Q: Which surface of the probable Fe(2+)-trafficking protein from Myxococcota does this nanobody cover?

Target: MARNVTCIKLGREAEGLEKPPFKGDLGQRVFDNVSKDAWRMWLEHSKMLINEYRLDLTSEQGQRIWMTELEKYFWGDGSELPPEFQPKG

Starting binder: QVQLVESGGGLVQAGGTLKLSCAASGSISSDYDMAWYRQAPGKQRELVASINSDGRTRYADSVKGRFTISKDNAENTLYLRMNSLKPEDTAVYYCKALRLSDLRMNQYWGQGTQVTVSS

A: It covers a target loop from Arg54 to Ser59, helices bearing Trp39, Leu43, Gln63 and Trp66, and a second loop around Pro21. All structures and binding changes here are computed, not measured. Numbering is sequential along each chain, with no antibody scheme. Edited residues are always the binder's, and the partners they touch are the target's.

Q: What comes of the first round: arginine 56 to phenylalanine, leucine 98 to valine, leucine 103 to glutamate and glutamine 107 to asparagine?

A: Predicted affinity increases, making this the running best. Phe56 has no steady contact, but the edit removes a positive charge beside target Arg54. Val98 keeps Leu57 and adds Thr58, while Asn107 preserves the hydrogen bond to Gln63. Glu103 trades glancing contacts for a salt bridge with Lys36, despite nearby Glu18. Charge and packing may both contribute.

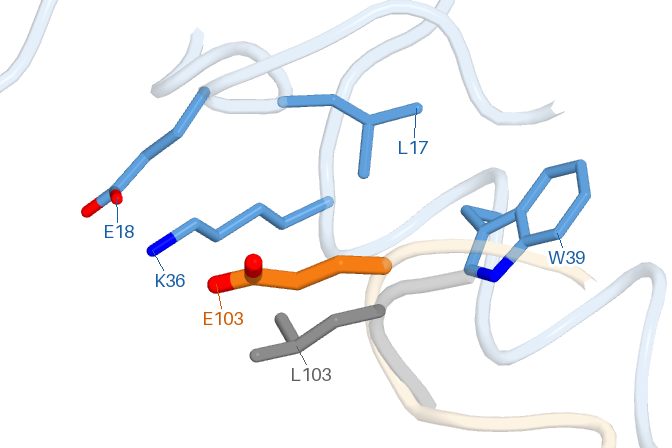
Leucine 103 to glutamate, old side chain gray and new orange, with target Glu18, Lys36 and Trp39 in blue. Throughout, dashed lines are the polar contacts of just the one model drawn; the discussion ignores those that don't recur across predictions.

Q: What about valine 98 to glutamine, glutamate 103 to alanine, arginine 104 to leucine and asparagine 107 to lysine?

A: This scores far below the running best. With no reliable placement of the binder, the new contacts are unknown. The edits may disrupt packing against Leu57 and Pro21, the Lys36 salt bridge or the Gln63 hydrogen bond.

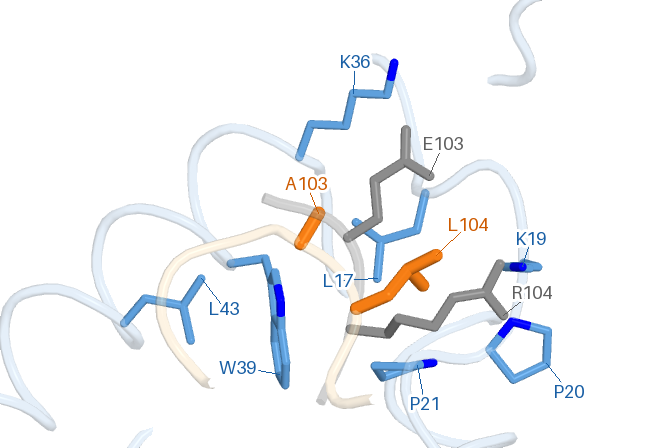
Arginine 104 to leucine and glutamate 103 to alanine, with target Lys19, Pro21 and Lys36.

Q: And arginine 58 to tyrosine, aspartate 102 to threonine and asparagine 107 to leucine?

A: Predicted affinity decreases sharply, and the binding geometry is uncertain. In the running best, Arg58 bonds to Arg54's backbone, Asp102 pairs with Arg40, and Asn107 bonds to Gln63. Removing two charges and an amide plausibly undermines these polar links.

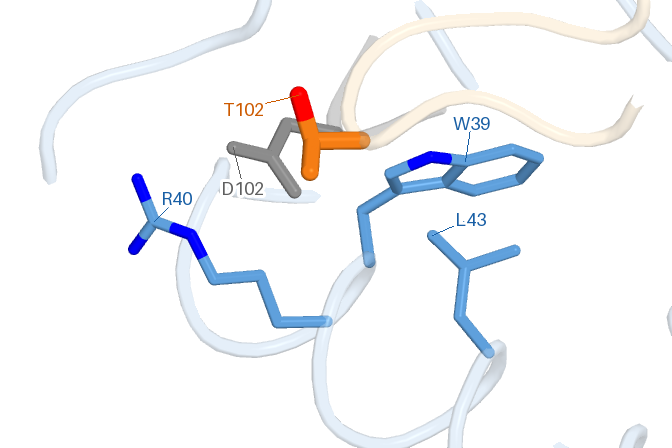
Aspartate 102 to threonine, with target Trp39, Arg40 and Leu43.

Q: How do alanine 35 to asparagine, serine 101 to tyrosine and glutamate 103 to tyrosine fare?

A: They are computed to be strongly unfavorable, with no dependable pose. Ala35 normally rests against Thr58, Ser101's backbone bonds to Trp39, and Glu103 pairs with Lys36. Added bulk or the lost charge could be responsible.

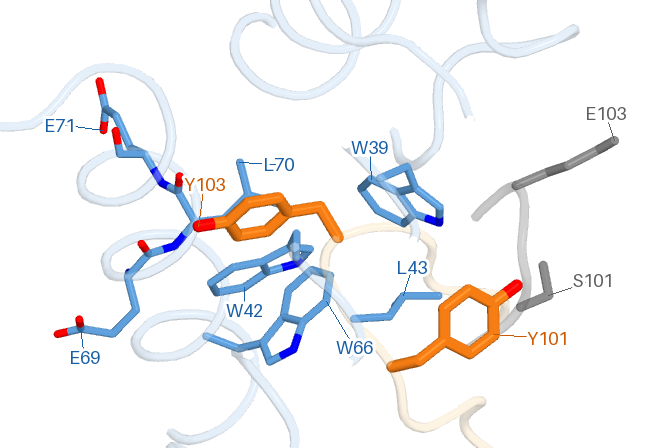
Glutamate 103 to tyrosine and serine 101 to tyrosine, overlaid on the earlier pose, with target Trp39, Leu43 and Trp66.

Q: What does asparagine 106 to aspartate do alone?

A: The modelled interaction gets stronger, and the edit joins the running best. Neither residue holds a steady target contact in this comparison, so contacts do not explain the gain. The negative charge may suit its surroundings.

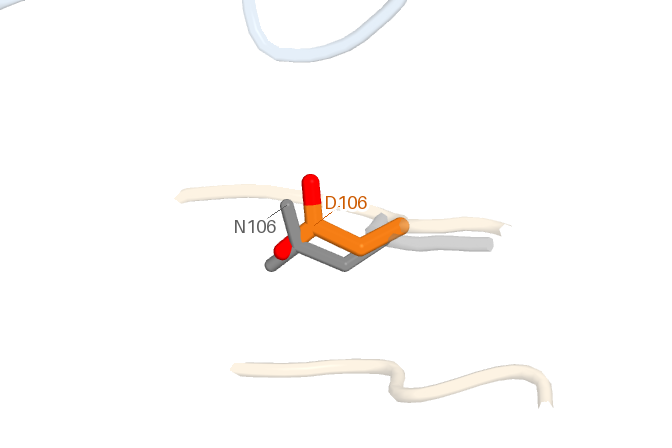
Asparagine 106 to aspartate, with no target residue near enough to draw.

Q: How about aspartate 33 to serine, leucine 100 to alanine and arginine 104 to lysine?

A: The round scores far below the running best, and the binder cannot be placed with confidence. Asp33 only grazes the target, but Leu100 nestles against Leu43 and Trp66, and Arg104 against Pro21. Shrinking leucine probably sacrifices hydrophobic packing, though that edit is not isolated.

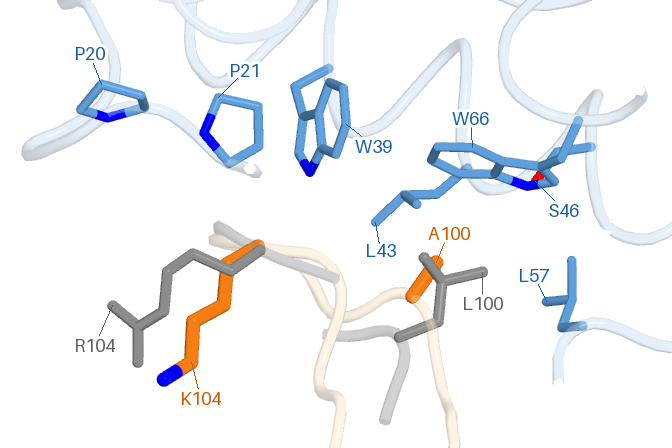
Leucine 100 to alanine and arginine 104 to lysine, with target Pro21, Leu43 and Trp66.

Q: What follows from serine 50 to threonine, aspartate 102 to asparagine, glutamate 103 to threonine and arginine 104 to glutamate?

A: A large decrease in predicted affinity. Glu104 gains a salt bridge with Lys19, and Thr103 removes a like charge near Glu18. However, position 50 loses its hydrogen bond to Asp56, binder Arg58 stops packing there, and binder Ser101 loses its bond to Trp39. These losses apparently outweigh the improved charge pairing.

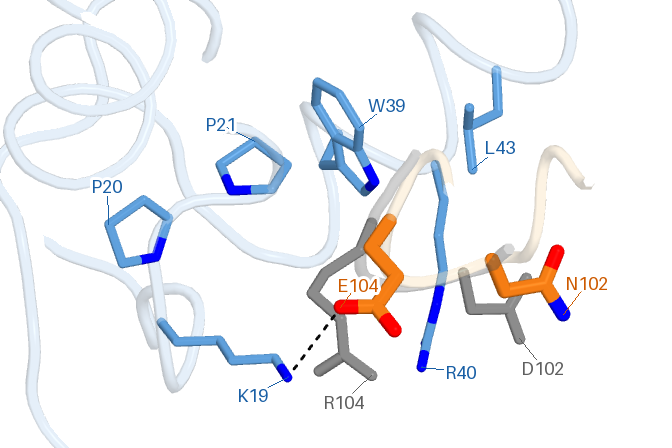
Aspartate 102 to asparagine and arginine 104 to glutamate, with target Lys19, Trp39 and Arg40.

Q: And serine 30 to aspartate, aspartate 33 to glycine and arginine 104 to glycine?

A: This scores above the running best and replaces it. Position 30 still has no steady contact, Gly33 skims Thr58, and Gly104 only brushes Pro21, where arginine packs. The contacts offer no clear reason, though glycine's backbone freedom might help the loops settle.

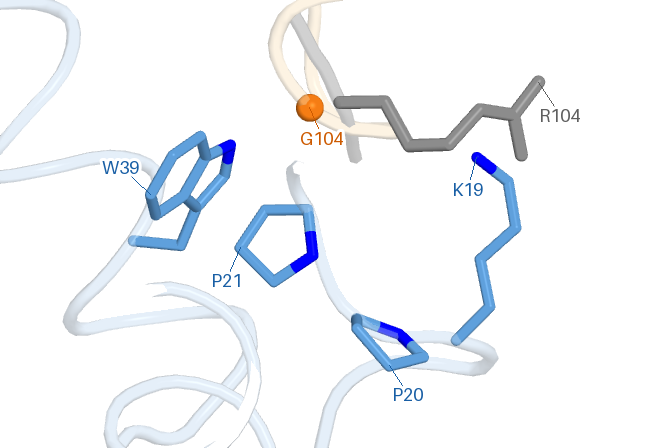
Arginine 104 to glycine, with target Lys19, Pro21 and Trp39.

Q: What about lysine 96 to asparagine, serine 101 to methionine, aspartate 102 to serine and asparagine 107 to valine?

A: The modelled interaction gets much weaker, and no trustworthy pose emerges. The original residues make polar links to Thr58, Trp39, Arg40 and Gln63, respectively. Several may fail together, since asparagine lacks lysine's reach, serine has no charge and valine's side chain cannot hydrogen bond.

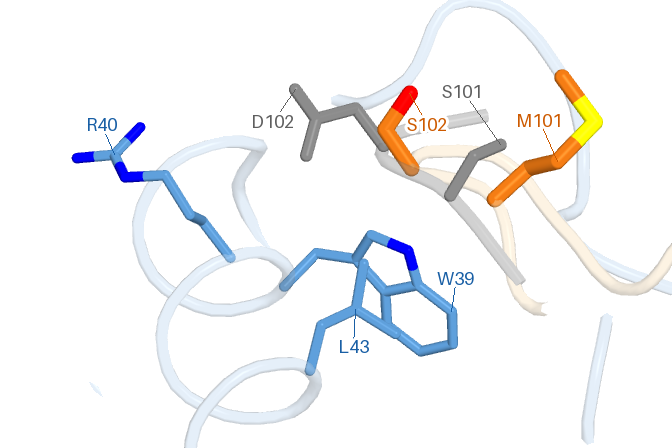
Aspartate 102 to serine and serine 101 to methionine, with target Trp39, Arg40 and Leu43.

Q: How does asparagine 52 to aspartate fare?

A: Predicted affinity is essentially unchanged, so the running best stands. Neither side chain steadily engages the target from this CDR2 position.

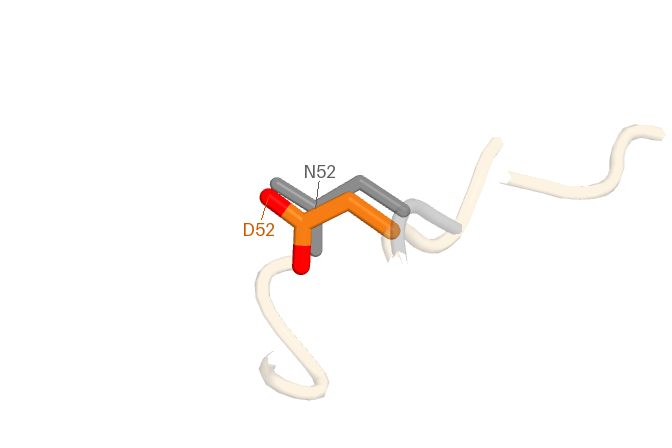
Asparagine 52 to aspartate, with no target residue within drawing range.

Q: And tyrosine 32 to asparagine?

A: It scores about level and is not kept. This CDR1 position has no lasting contact either way. Binder Leu100 exchanges Leu43 for Leu57, perhaps an even trade.

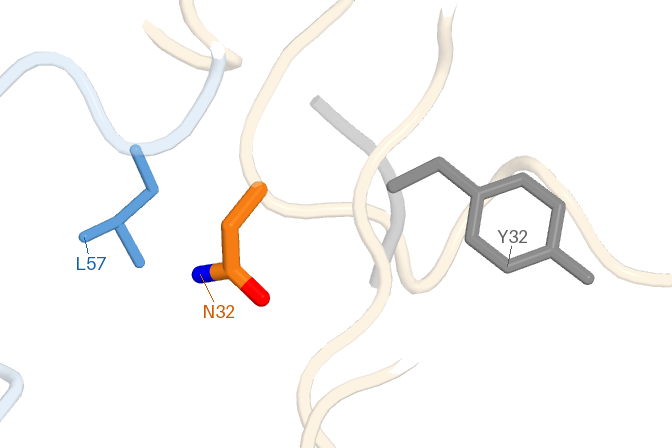
Tyrosine 32 to asparagine, with target Leu57.

Q: What happens with arginine 58 to leucine, leucine 100 to tyrosine and aspartate 106 to leucine?

A: The round is computed to be highly unfavorable. In the running best, Arg58 now forms a salt bridge with Asp56, and Asp106 with Lys19. The leucines erase both, along with the bond to Arg54's backbone. Tyr100 keeps Trp66 but swaps Leu43 for Leu57. Gains elsewhere, at target Thr58 and Asn51, seem not to compensate.

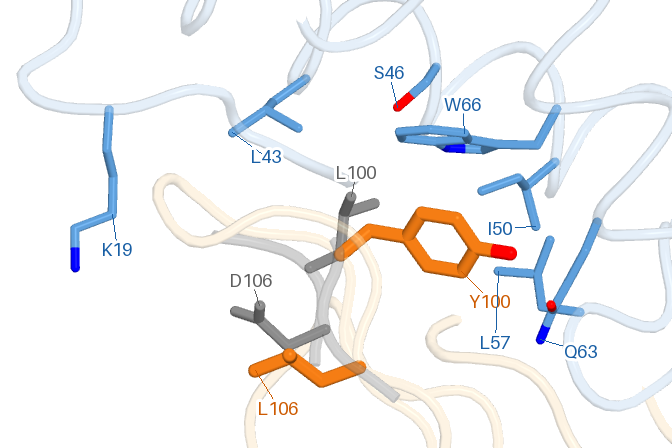
Leucine 100 to tyrosine and aspartate 106 to leucine, with target Lys19, Leu43, Leu57 and Trp66.

Q: How about methionine 34 to arginine, alanine 35 to histidine, glycine 104 to asparagine and asparagine 107 to tyrosine?

A: Predicted affinity decreases steeply, leaving the pose unresolved. Ala35 against Thr58, Gly104 beside Pro21 and Asn107 at Gln63 all give way to larger residues, so crowding is a possible cause.

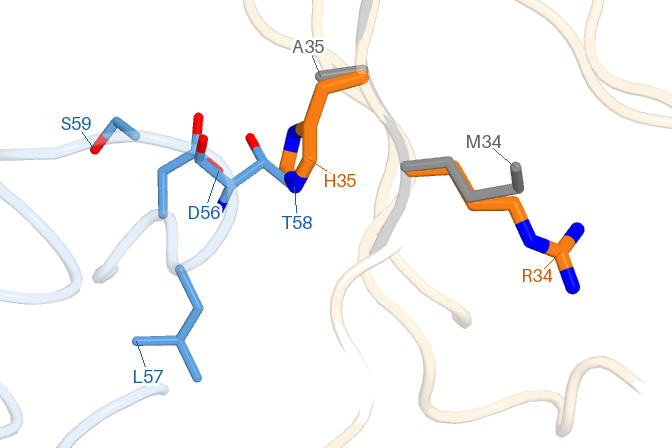
Alanine 35 to histidine and methionine 34 to arginine, overlaid on the earlier pose, with target Asp56 through Ser59.

Q: And arginine 58 to tryptophan, leucine 100 to phenylalanine, serine 101 to threonine and aspartate 106 to asparagine?

A: Together they score far below the running best. Phe100 adds Leu57 while retaining Leu43 and Trp66. But the salt bridges to Asp56 and Lys19 disappear, as do the hydrogen bonds from position 58 to Arg54 and from 101 to Trp39. Extra packing appears a poor substitute.

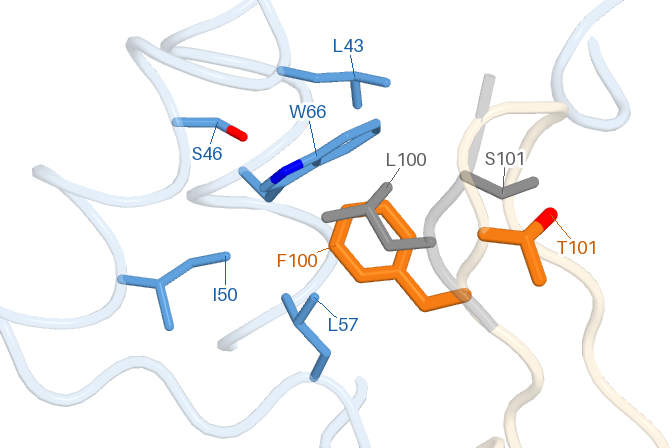
Leucine 100 to phenylalanine and serine 101 to threonine, with target Leu43, Leu57 and Trp66.

Q: What comes of glycine 33 to aspartate, glycine 104 to arginine and asparagine 107 to glutamine?

A: The modelled interaction gets weaker with these starting residues restored. Arg104 regains packing against Pro21, Gln107 keeps the Gln63 bond, and binder Leu100 adds Leu57, so the contacts leave the decline unexplained.

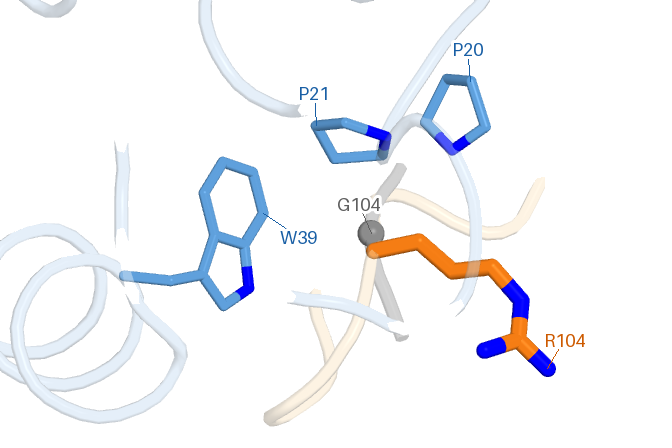
Glycine 104 to arginine, with target Pro20, Pro21 and Trp39.

Q: What about asparagine 52 to serine, valine 98 to leucine, glycine 104 to arginine and asparagine 107 to glutamine?

A: Predicted affinity decreases greatly. Arg104 bonds to Pro20's backbone and binder Met105 gains Phe22, but Leu98 loses Thr58. Binder Ser101 also loses its Trp39 bond, and Asp102 its packing against Arg40, suggesting that longer side chains shift CDR3.

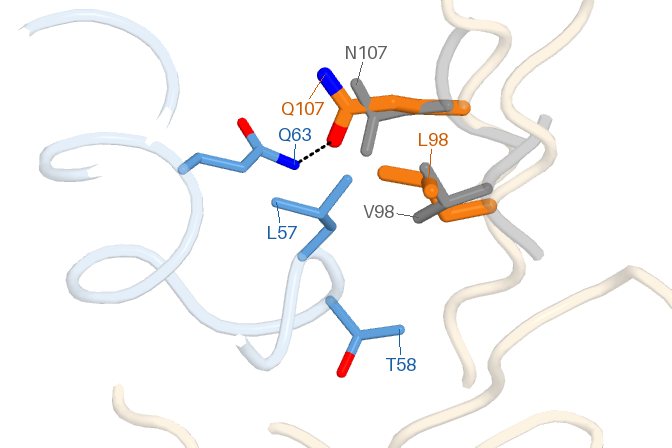
Valine 98 to leucine and asparagine 107 to glutamine, with target Leu57, Thr58 and Gln63.

Q: And glycine 33 to alanine, serine 101 to leucine and aspartate 106 to glutamate?

A: These are computed to be very unfavorable. Leu101 keeps the backbone bond to Trp39, Glu106 keeps the Lys19 salt bridge, and Ala33 touches only lightly. All three residues grow, but no lost contact accounts for the result.

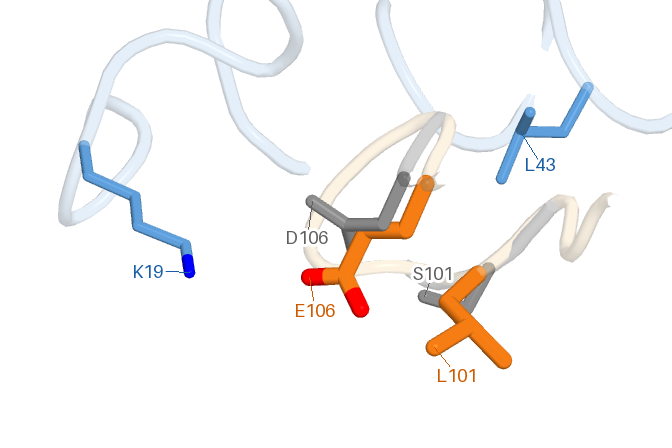
Serine 101 to leucine and aspartate 106 to glutamate, with target Lys19 and Leu43.

Q: What does glycine 104 to valine do alone?

A: It scores far below the running best. Both residues graze Pro21 and Trp39, and valine also brushes Lys19. With contacts so similar, a reasonable inference is that branched valine resists a backbone shape that glycine allows.

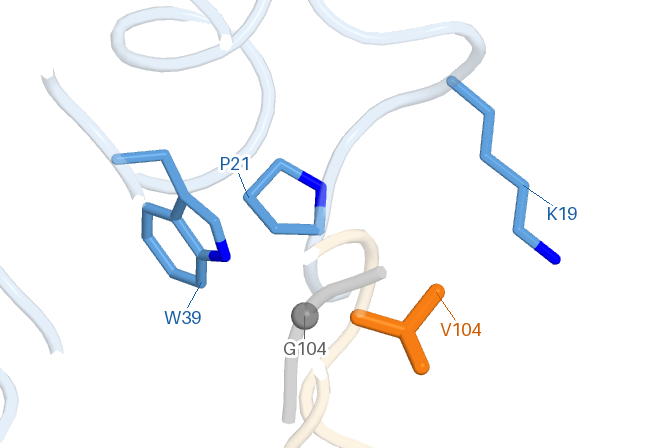
Glycine 104 to valine, with target Lys19, Pro21 and Trp39.

Q: Which design is best overall?

A: The one carrying the edits from rounds one, five and eight. Its modelled interface is confident, and its predicted affinity is far above the start's.

Final binder: QVQLVESGGGLVQAGGTLKLSCAASGSISDDYGMAWYRQAPGKQRELVASINSDGFTRYADSVKGRFTISKDNAENTLYLRMNSLKPEDTAVYYCKAVRLSDEGMDNYWGQGTQVTVSS

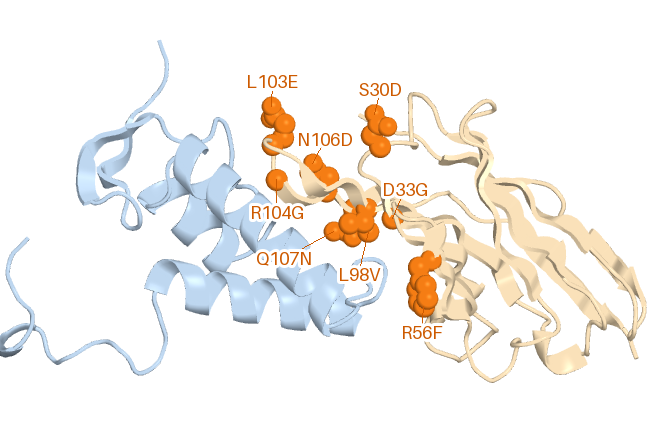
The final complex, target pale blue and binder pale orange, with side chains that differ from the start as orange spheres.

Q: What does this target want from a binder?

A: The predictions favor a hydrophobic patch surrounded by polar links. Binder Val98 covers target Leu57 and Thr58, Leu100 covers Leu43 and Trp66, and Met105 lies against Trp66 while bonding backbone to backbone with Pro21. Small Ala35 fits against Thr58, and Leu47 against Ser59.

They also favor complementary charges: binder Arg58, Asp102 and Asp106 opposite target Asp56, Arg40 and Lys19. Hydrogen bonds run from binder Tyr37 and Lys96 to Thr58's backbone, Ser50 to Asp56, Ser101's backbone to Trp39, and Asn107 to Gln63.

They disfavor trading those polar links for hydrophobic bulk, shrinking Leu100, or enlarging binder positions 35, 101 and 104. Most of that rests on combined edits. The preferences that single edits isolate are aspartate over asparagine at 106 and glycine over valine at 104.